Designing a minibinder for a HEPN domain-containing protein

An arginine set between a tryptophan and a tyrosine is the landmark of this largely helical site, on a HEPN domain-containing protein from Gammaproteobacteria. The binder has 91 residues. All structures here are modelled, and each effect reflects a computed interface score rather than a measurement.

Target: MAIKIPFTNREMKNAWDQNLRAVLQVKEQDRTNAHRLLLFYAVECGLKALIMKVKRQSRTDGLDSDILTHDINKLLKELHAQGDLVLRRTQMVPIKKNNRKSKDTRTVEPKDFNQMWRYGGQSTGGLSDKEIEAKLLKIVEWIKFELKKT

Starting binder: GLSEEEKERDRQEAIQAIVDLHEKLNKLADELDLDDEEREEVMDLFWDNVEPLLIAFADTNDLEEFREELEKLETAVLAMIASFVEARKAS

This is the structural model for those sequences.
Amino acid sequence: MAIKIPFTNREMKNAWDQNLRAVLQVKEQDRTNAHRLLLFYAVECGLKALIMKVKRQSRTDGLDSDILTHDINKLLKELHAQGDLVLRRTQMVPIKKNNRKSKDTRTVEPKDFNQMWRYGGQSTGGLSDKEIEAKLLKIVEWIKFELKKT
Amino acid sequence: GLSEEEKERDRQEAIQAIVDLHEKLNKLADELDLDDEEREEVMDLFWDNVEPLLIAFADTNDLEEFREELEKLETAVLAMIASFVEARKAS
Repeated sequence: MAIKIPFTNREMKNAWDQNLRAVLQVKEQDRTNAHRLLLFYAVECGLKALIMKVKRQSRTDGLDSDILTHDINKLLKELHAQGDLVLRRTQMVPIKKNNRKSKDTRTVEPKDFNQMWRYGGQSTGGLSDKEIEAKLLKIVEWIKFELKKT
Repeated sequence: GLSEEEKERDRQEAIQAIVDLHEKLNKLADELDLDDEEREEVMDLFWDNVEPLLIAFADTNDLEEFREELEKLETAVLAMIASFVEARKAS
């Protein structure tokens, strides 16, 4: 969560396109939470590229700090995306045997799905990891459509 | 220059190398019984540095440079893990 080095719109588009293609070449049944994390990153890059296009910004350092975020729902809101694309919270289980006494699941907000997968967590709540992946892929299709507009 | 087919193959290899290293690190963390805080530090070091590598690779399509940088990252992450193991021996 450190301050990111500024990137150009072209670099954001390249990262979006290249990472997405690489993840999607993996068969769905072979995808892991690492692939889902990379998909999350690709979606983030695609949404930022789209915001830069709409705002006519060539570099990320020209964007508001509120936009430079992993919060996909905030990025979707900035772009006035339809509400059916909004990601919903879920529950996660601890990633492994832990030294804490509690086995309670934790609520995970969509802005933290990347951290959930980064730390080896998995969803057990309202949406499975695969269902979250499917929702990310719906956002991918929306980004593709929006990027093609003149 | 590389063909588009060769570039796509190289990107798949880069992604697979990241996934494989991530799995290796998880396995090592389990084997060494790293606690939650130690695992978070390991994974933060790994993923925070993977992002700029992917952006650079998307721009250059240089798989050899990507692999070299990923190896440097692996070395750094393994050093962090070793430091956690050494600290445990002191307690």

That arginine is the target's R118, and it faces the binder's helix 2, while helix 1 runs past target residues Q18, R21 and A22. Each mutant carries one swap in the binder and is compared with the parent, the best design up to that point.

W47→S, in helix 2, gives a predicted loss. The tryptophan lies against the target's L37, L38 and R118, and with serine the model cannot place the binder reliably. A small hydroxyl side chain presumably cannot cover two leucines and an arginine as the broad indole does.

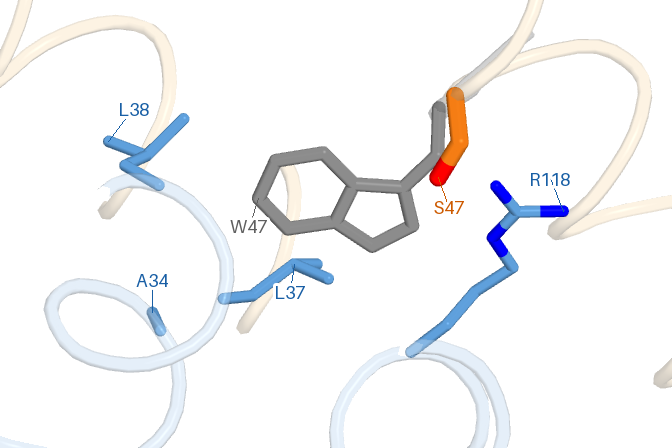
W47→S with target A34, L37, L38 and R118; close-ups show the old side chain in gray, the new in orange and the target in blue. Only one of the repeated predictions is pictured each time, with dashes for its possible hydrogen bonds; the discussion ignores those that don't recur across predictions.

I55→G, further along helix 2, is predicted to weaken binding greatly. Isoleucine nestles against the target's aromatic F7 and Y41, whereas the glycine mutant has no dependable docked position. Glycine removes that nonpolar surface and may also loosen the helix.

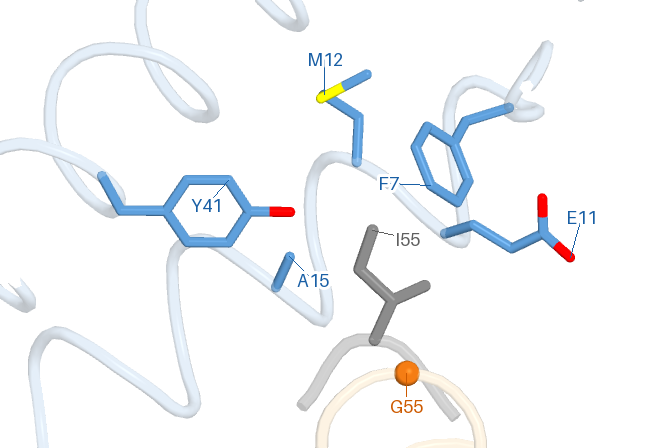
I55→G with target F7, E11, M12, A15 and Y41.

With E8→D in helix 1, predicted affinity increases. The shorter acid keeps the salt bridge to the target's R21 and adds a hydrogen bond and packing with Q25, which may explain the gain. Elsewhere, the binder's E4 also pairs with R21, and its H22 leaves target A34. This mutant becomes the parent.

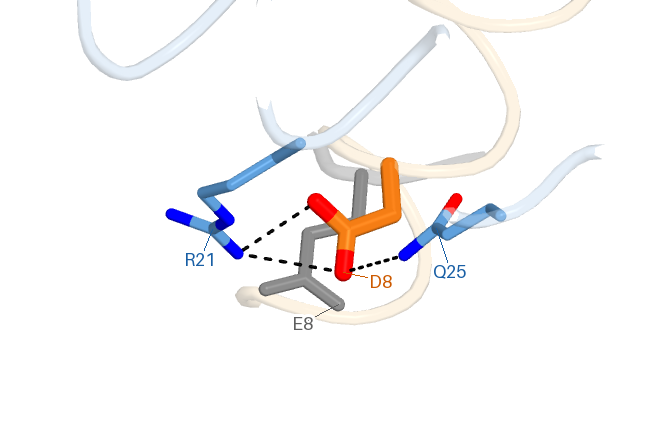
E8→D with target R21 and Q25.

E40→H, in helix 2, scores below the new parent. Both side chains rest on the target's Y119, so the local contacts do not account for the drop, though the binder's E4 does lose its bridge to R21.

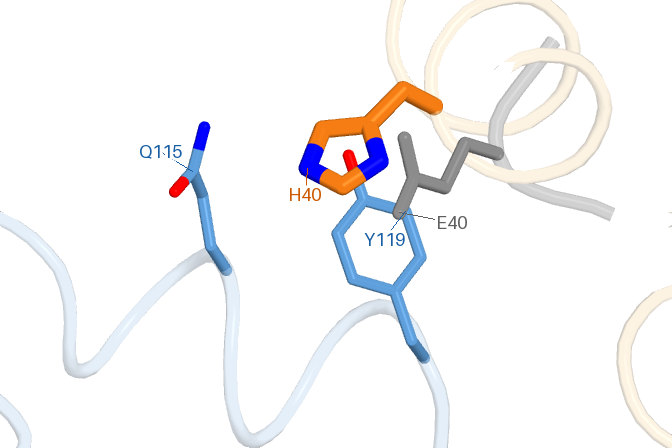
E40→H with target Q115 and Y119.

E4→I, early in helix 1, is inferior by the score. Isoleucine cannot form the salt bridge and only grazes the target's R21. The binder's W47 and L54 also slip off target L38 and Y41, while its D36 and A58 gain contacts with K97 and Q18, so the cost may lie in this wider rearrangement.

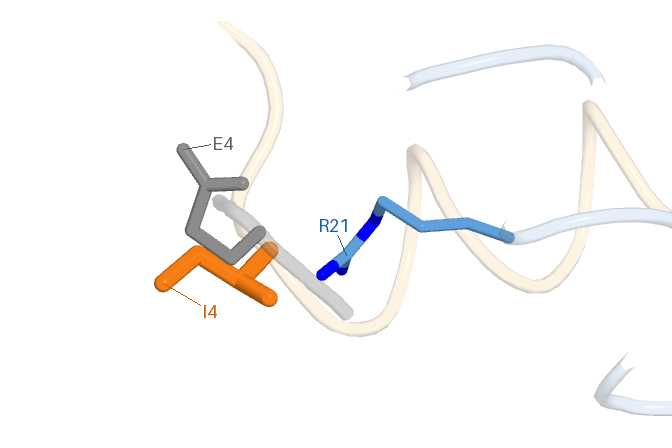
E4→I with target R21.

L54→I, in helix 2, leaves the score essentially unchanged, and leucine stays. Either isomer offers a nonpolar surface to the target's Y41. The binder's I15 picks up target V23, and the E4–R21 bridge disappears with no net penalty, suggesting that this pair is dispensable.

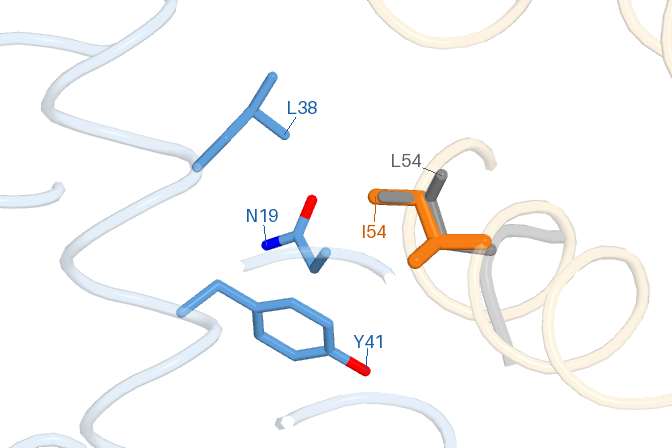
L54→I with target N19, L38 and Y41.

R11→Q, in helix 1, brings a large predicted loss. Glutamine leans on the target's Q18 just as arginine does. Elsewhere the binder's L54 loses Y41, and its A58 gains a backbone hydrogen bond with Q18. These shifts hardly explain so large a drop; the missing charge or shorter reach may matter.

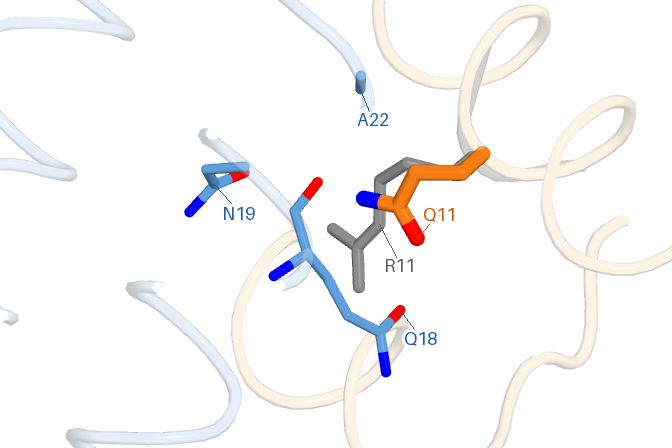
R11→Q with target Q18, N19 and A22.

R11→K is also predicted to weaken binding, though less severely. Lysine keeps the positive charge but gives up the packing on target Q18 and sits near the like-charged R21. Taken together, the two swaps suggest that the position benefits from both arginine's charge and its long, flat-ended shape.

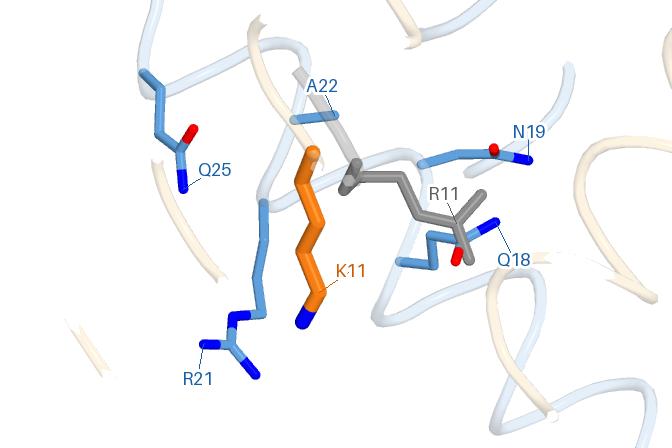
R11→K with target Q18, N19, R21, A22 and Q25.

D44→F, in helix 2, scores far below the parent. Aspartate forms a salt bridge with the target's R118 and both hydrogen-bonds to and packs against Y119. Phenylalanine can supply neither polar interaction, and the model no longer settles on a bound arrangement.

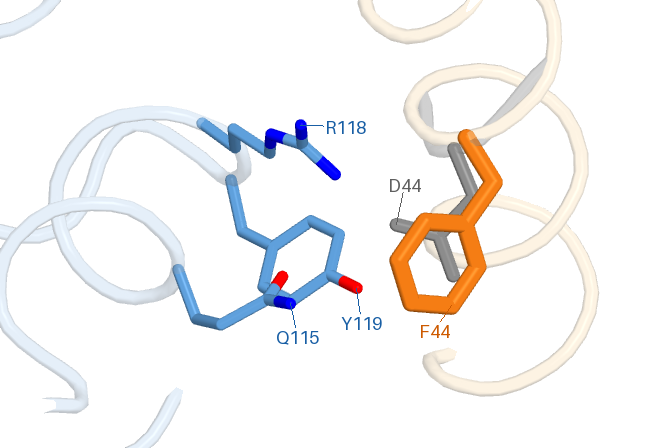
D44→F with target Q115, R118 and Y119.

For D44→Y, predicted affinity again decreases sharply. The docking remains uncertain even with a hydroxyl on the ring. The likely reading is that target R118 and Y119 call for a compact, negatively charged partner, although these swaps cannot separate lost charge from added bulk.

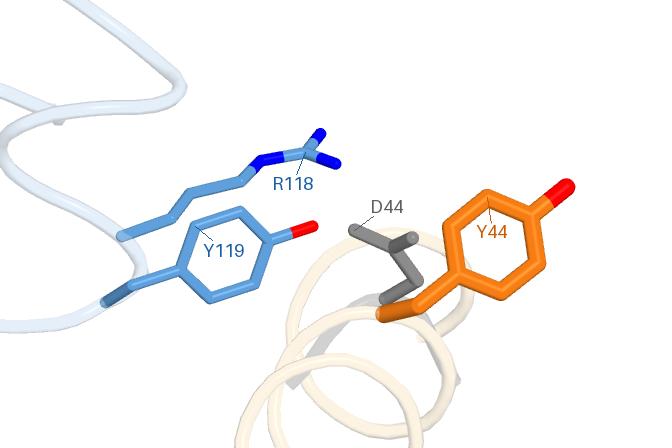
D44→Y with target R118 and Y119.

D8→R, a charge reversal in helix 1, scores level with the parent, so aspartate is retained. Arginine still packs on the target's Q25, but the hydrogen bond goes, as do the bridges from binder positions 8 and 4 to R21. A new contact between binder R39 and target I95 may compensate. Packing on Q25, which aspartate and arginine share and the original glutamate lacks, could matter more here than charge.

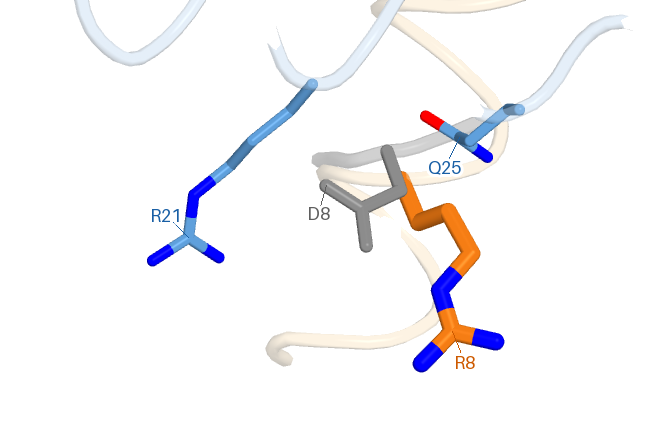
D8→R with target R21 and Q25.

L54→D, in helix 2, produces a predicted loss. Aspartate trades the contact with the target's Y41 for a hydrogen bond to N19, and the E4–R21 bridge lapses. Since isoleucine loses that bridge too and is tolerated, the likelier cause is a charge replacing nonpolar cover for the tyrosine.

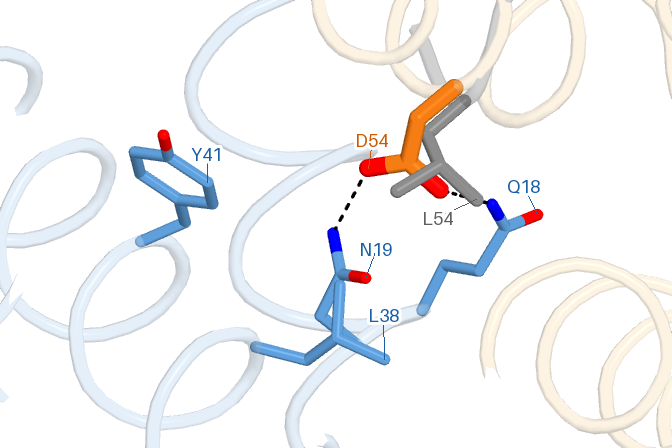
L54→D with target Q18, N19, L38 and Y41.

N26→Q, in helix 1, is superior by the score and is carried forward. Asparagine has no persistent contact with the target, while glutamine, one methylene longer, just brushes W117, R118 and G120. The extra reach or glutamine's greater preference for helices may help, but such light contacts are a thin explanation.

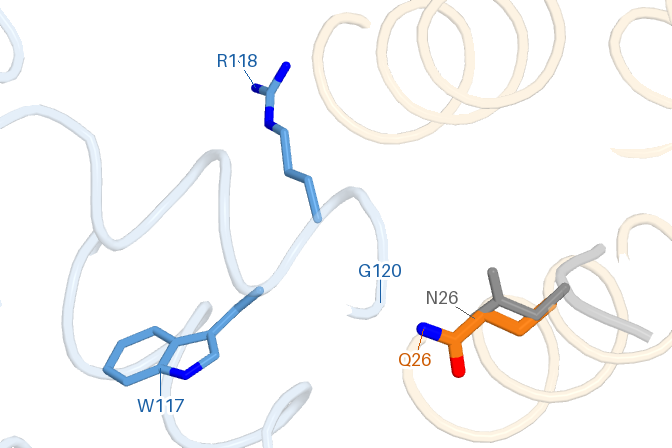
N26→Q with target W117, R118 and G120.

I15→H, also in helix 1, is predicted to strengthen binding and joins the parent. Histidine preserves isoleucine's packing on the target's A22 and L38, extends it to N19 and V23, and hydrogen-bonds to N19. A ring with polar nitrogens plausibly suits this partly nonpolar, partly polar patch. The binder's D8 and E51 gain backbone hydrogen bonds with target Q25 and Y41, while its Q12 loses hydrogen bonds to A22 and Q25.

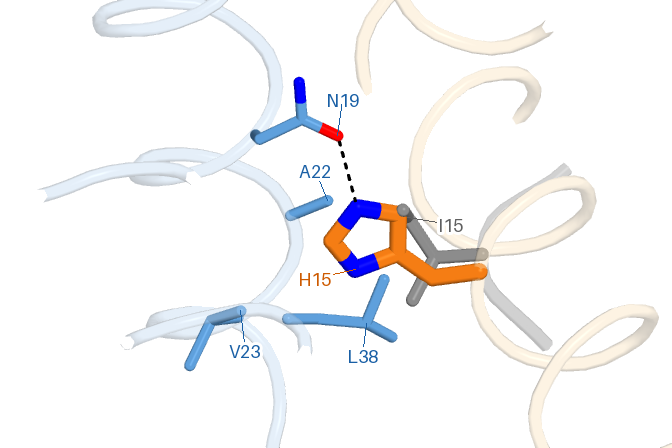
I15→H with target N19, A22, V23 and L38.

I55→M, in helix 2, makes no appreciable difference to the score and is not kept. In this parent, isoleucine touches the target's F7, E11, M12 and Y41; methionine holds the first three and exchanges Y41 for A15. The binder's A58 leaves Q18, and the E4–R21 bridge returns. Unlike glycine, methionine apparently has enough nonpolar bulk for this spot.

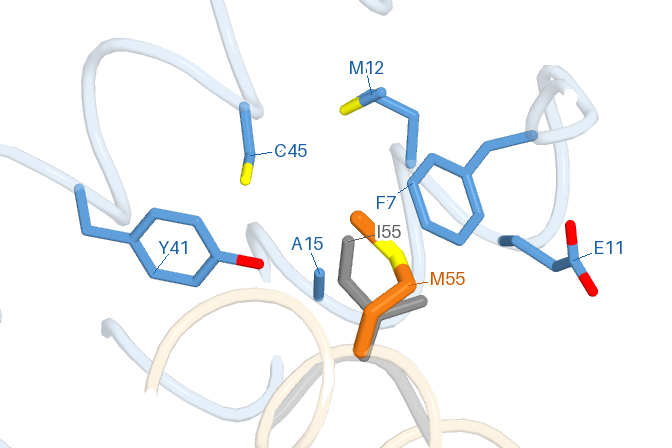
I55→M with target F7, E11, M12, A15, Y41 and C45.

With A56→E, in helix 2, predicted affinity holds about steady, and alanine remains. Neither side chain makes lasting contact with the target, which probably explains the indifference. Elsewhere the E4–R21 bridge forms, and the binder's H15 lets go of target V23.

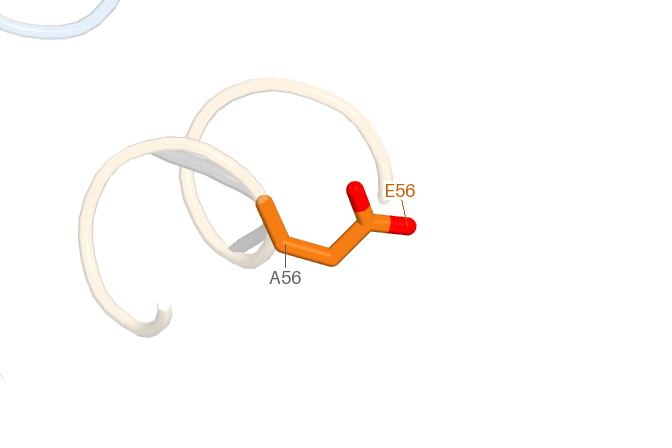
A56→E, with no target residue close enough to be drawn.

The best design overall combines E8→D, N26→Q and I15→H. It scores far above the starting binder, and its interface is predicted with confidence.

Final binder: GLSEEEKDRDRQEAHQAIVDLHEKLQKLADELDLDDEEREEVMDLFWDNVEPLLIAFADTNDLEEFREELEKLETAVLAMIASFVEARKAS

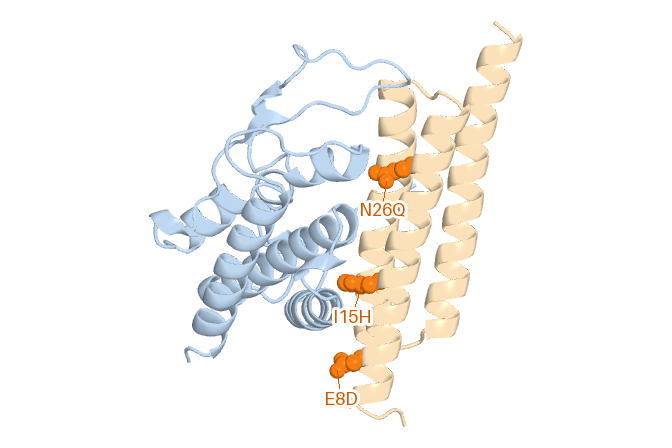
The final complex, with the target in pale blue, the binder in pale orange and the side chains that differ from the start as orange spheres.

The predictions favor a binder whose helix 2 pairs a compact acid at 44, facing target R118 and Y119, with a broad ring at 47 over L37, L38 and R118. They also favor sizeable nonpolar side chains further along: leucine or isoleucine at 54 against Y41, and isoleucine or methionine at 55 against F7 and M12. The binder's D48 and E51 add salt bridges to R118, and D59 adds one to R10, but no swap tests their worth.

On helix 1, the preferred residues are arginine at 11 against target Q18, histidine at 15 to combine packing with a hydrogen bond to N19, aspartate or arginine at 8 beside Q25, and glutamine at 26. The swaps to avoid, by these predictions, are aromatics at 44, serine at 47, glycine at 55, aspartate at 54, and glutamine or lysine at 11. Glutamate is also preferred over isoleucine at 4 and over histidine at 40, for reasons the contacts leave unclear.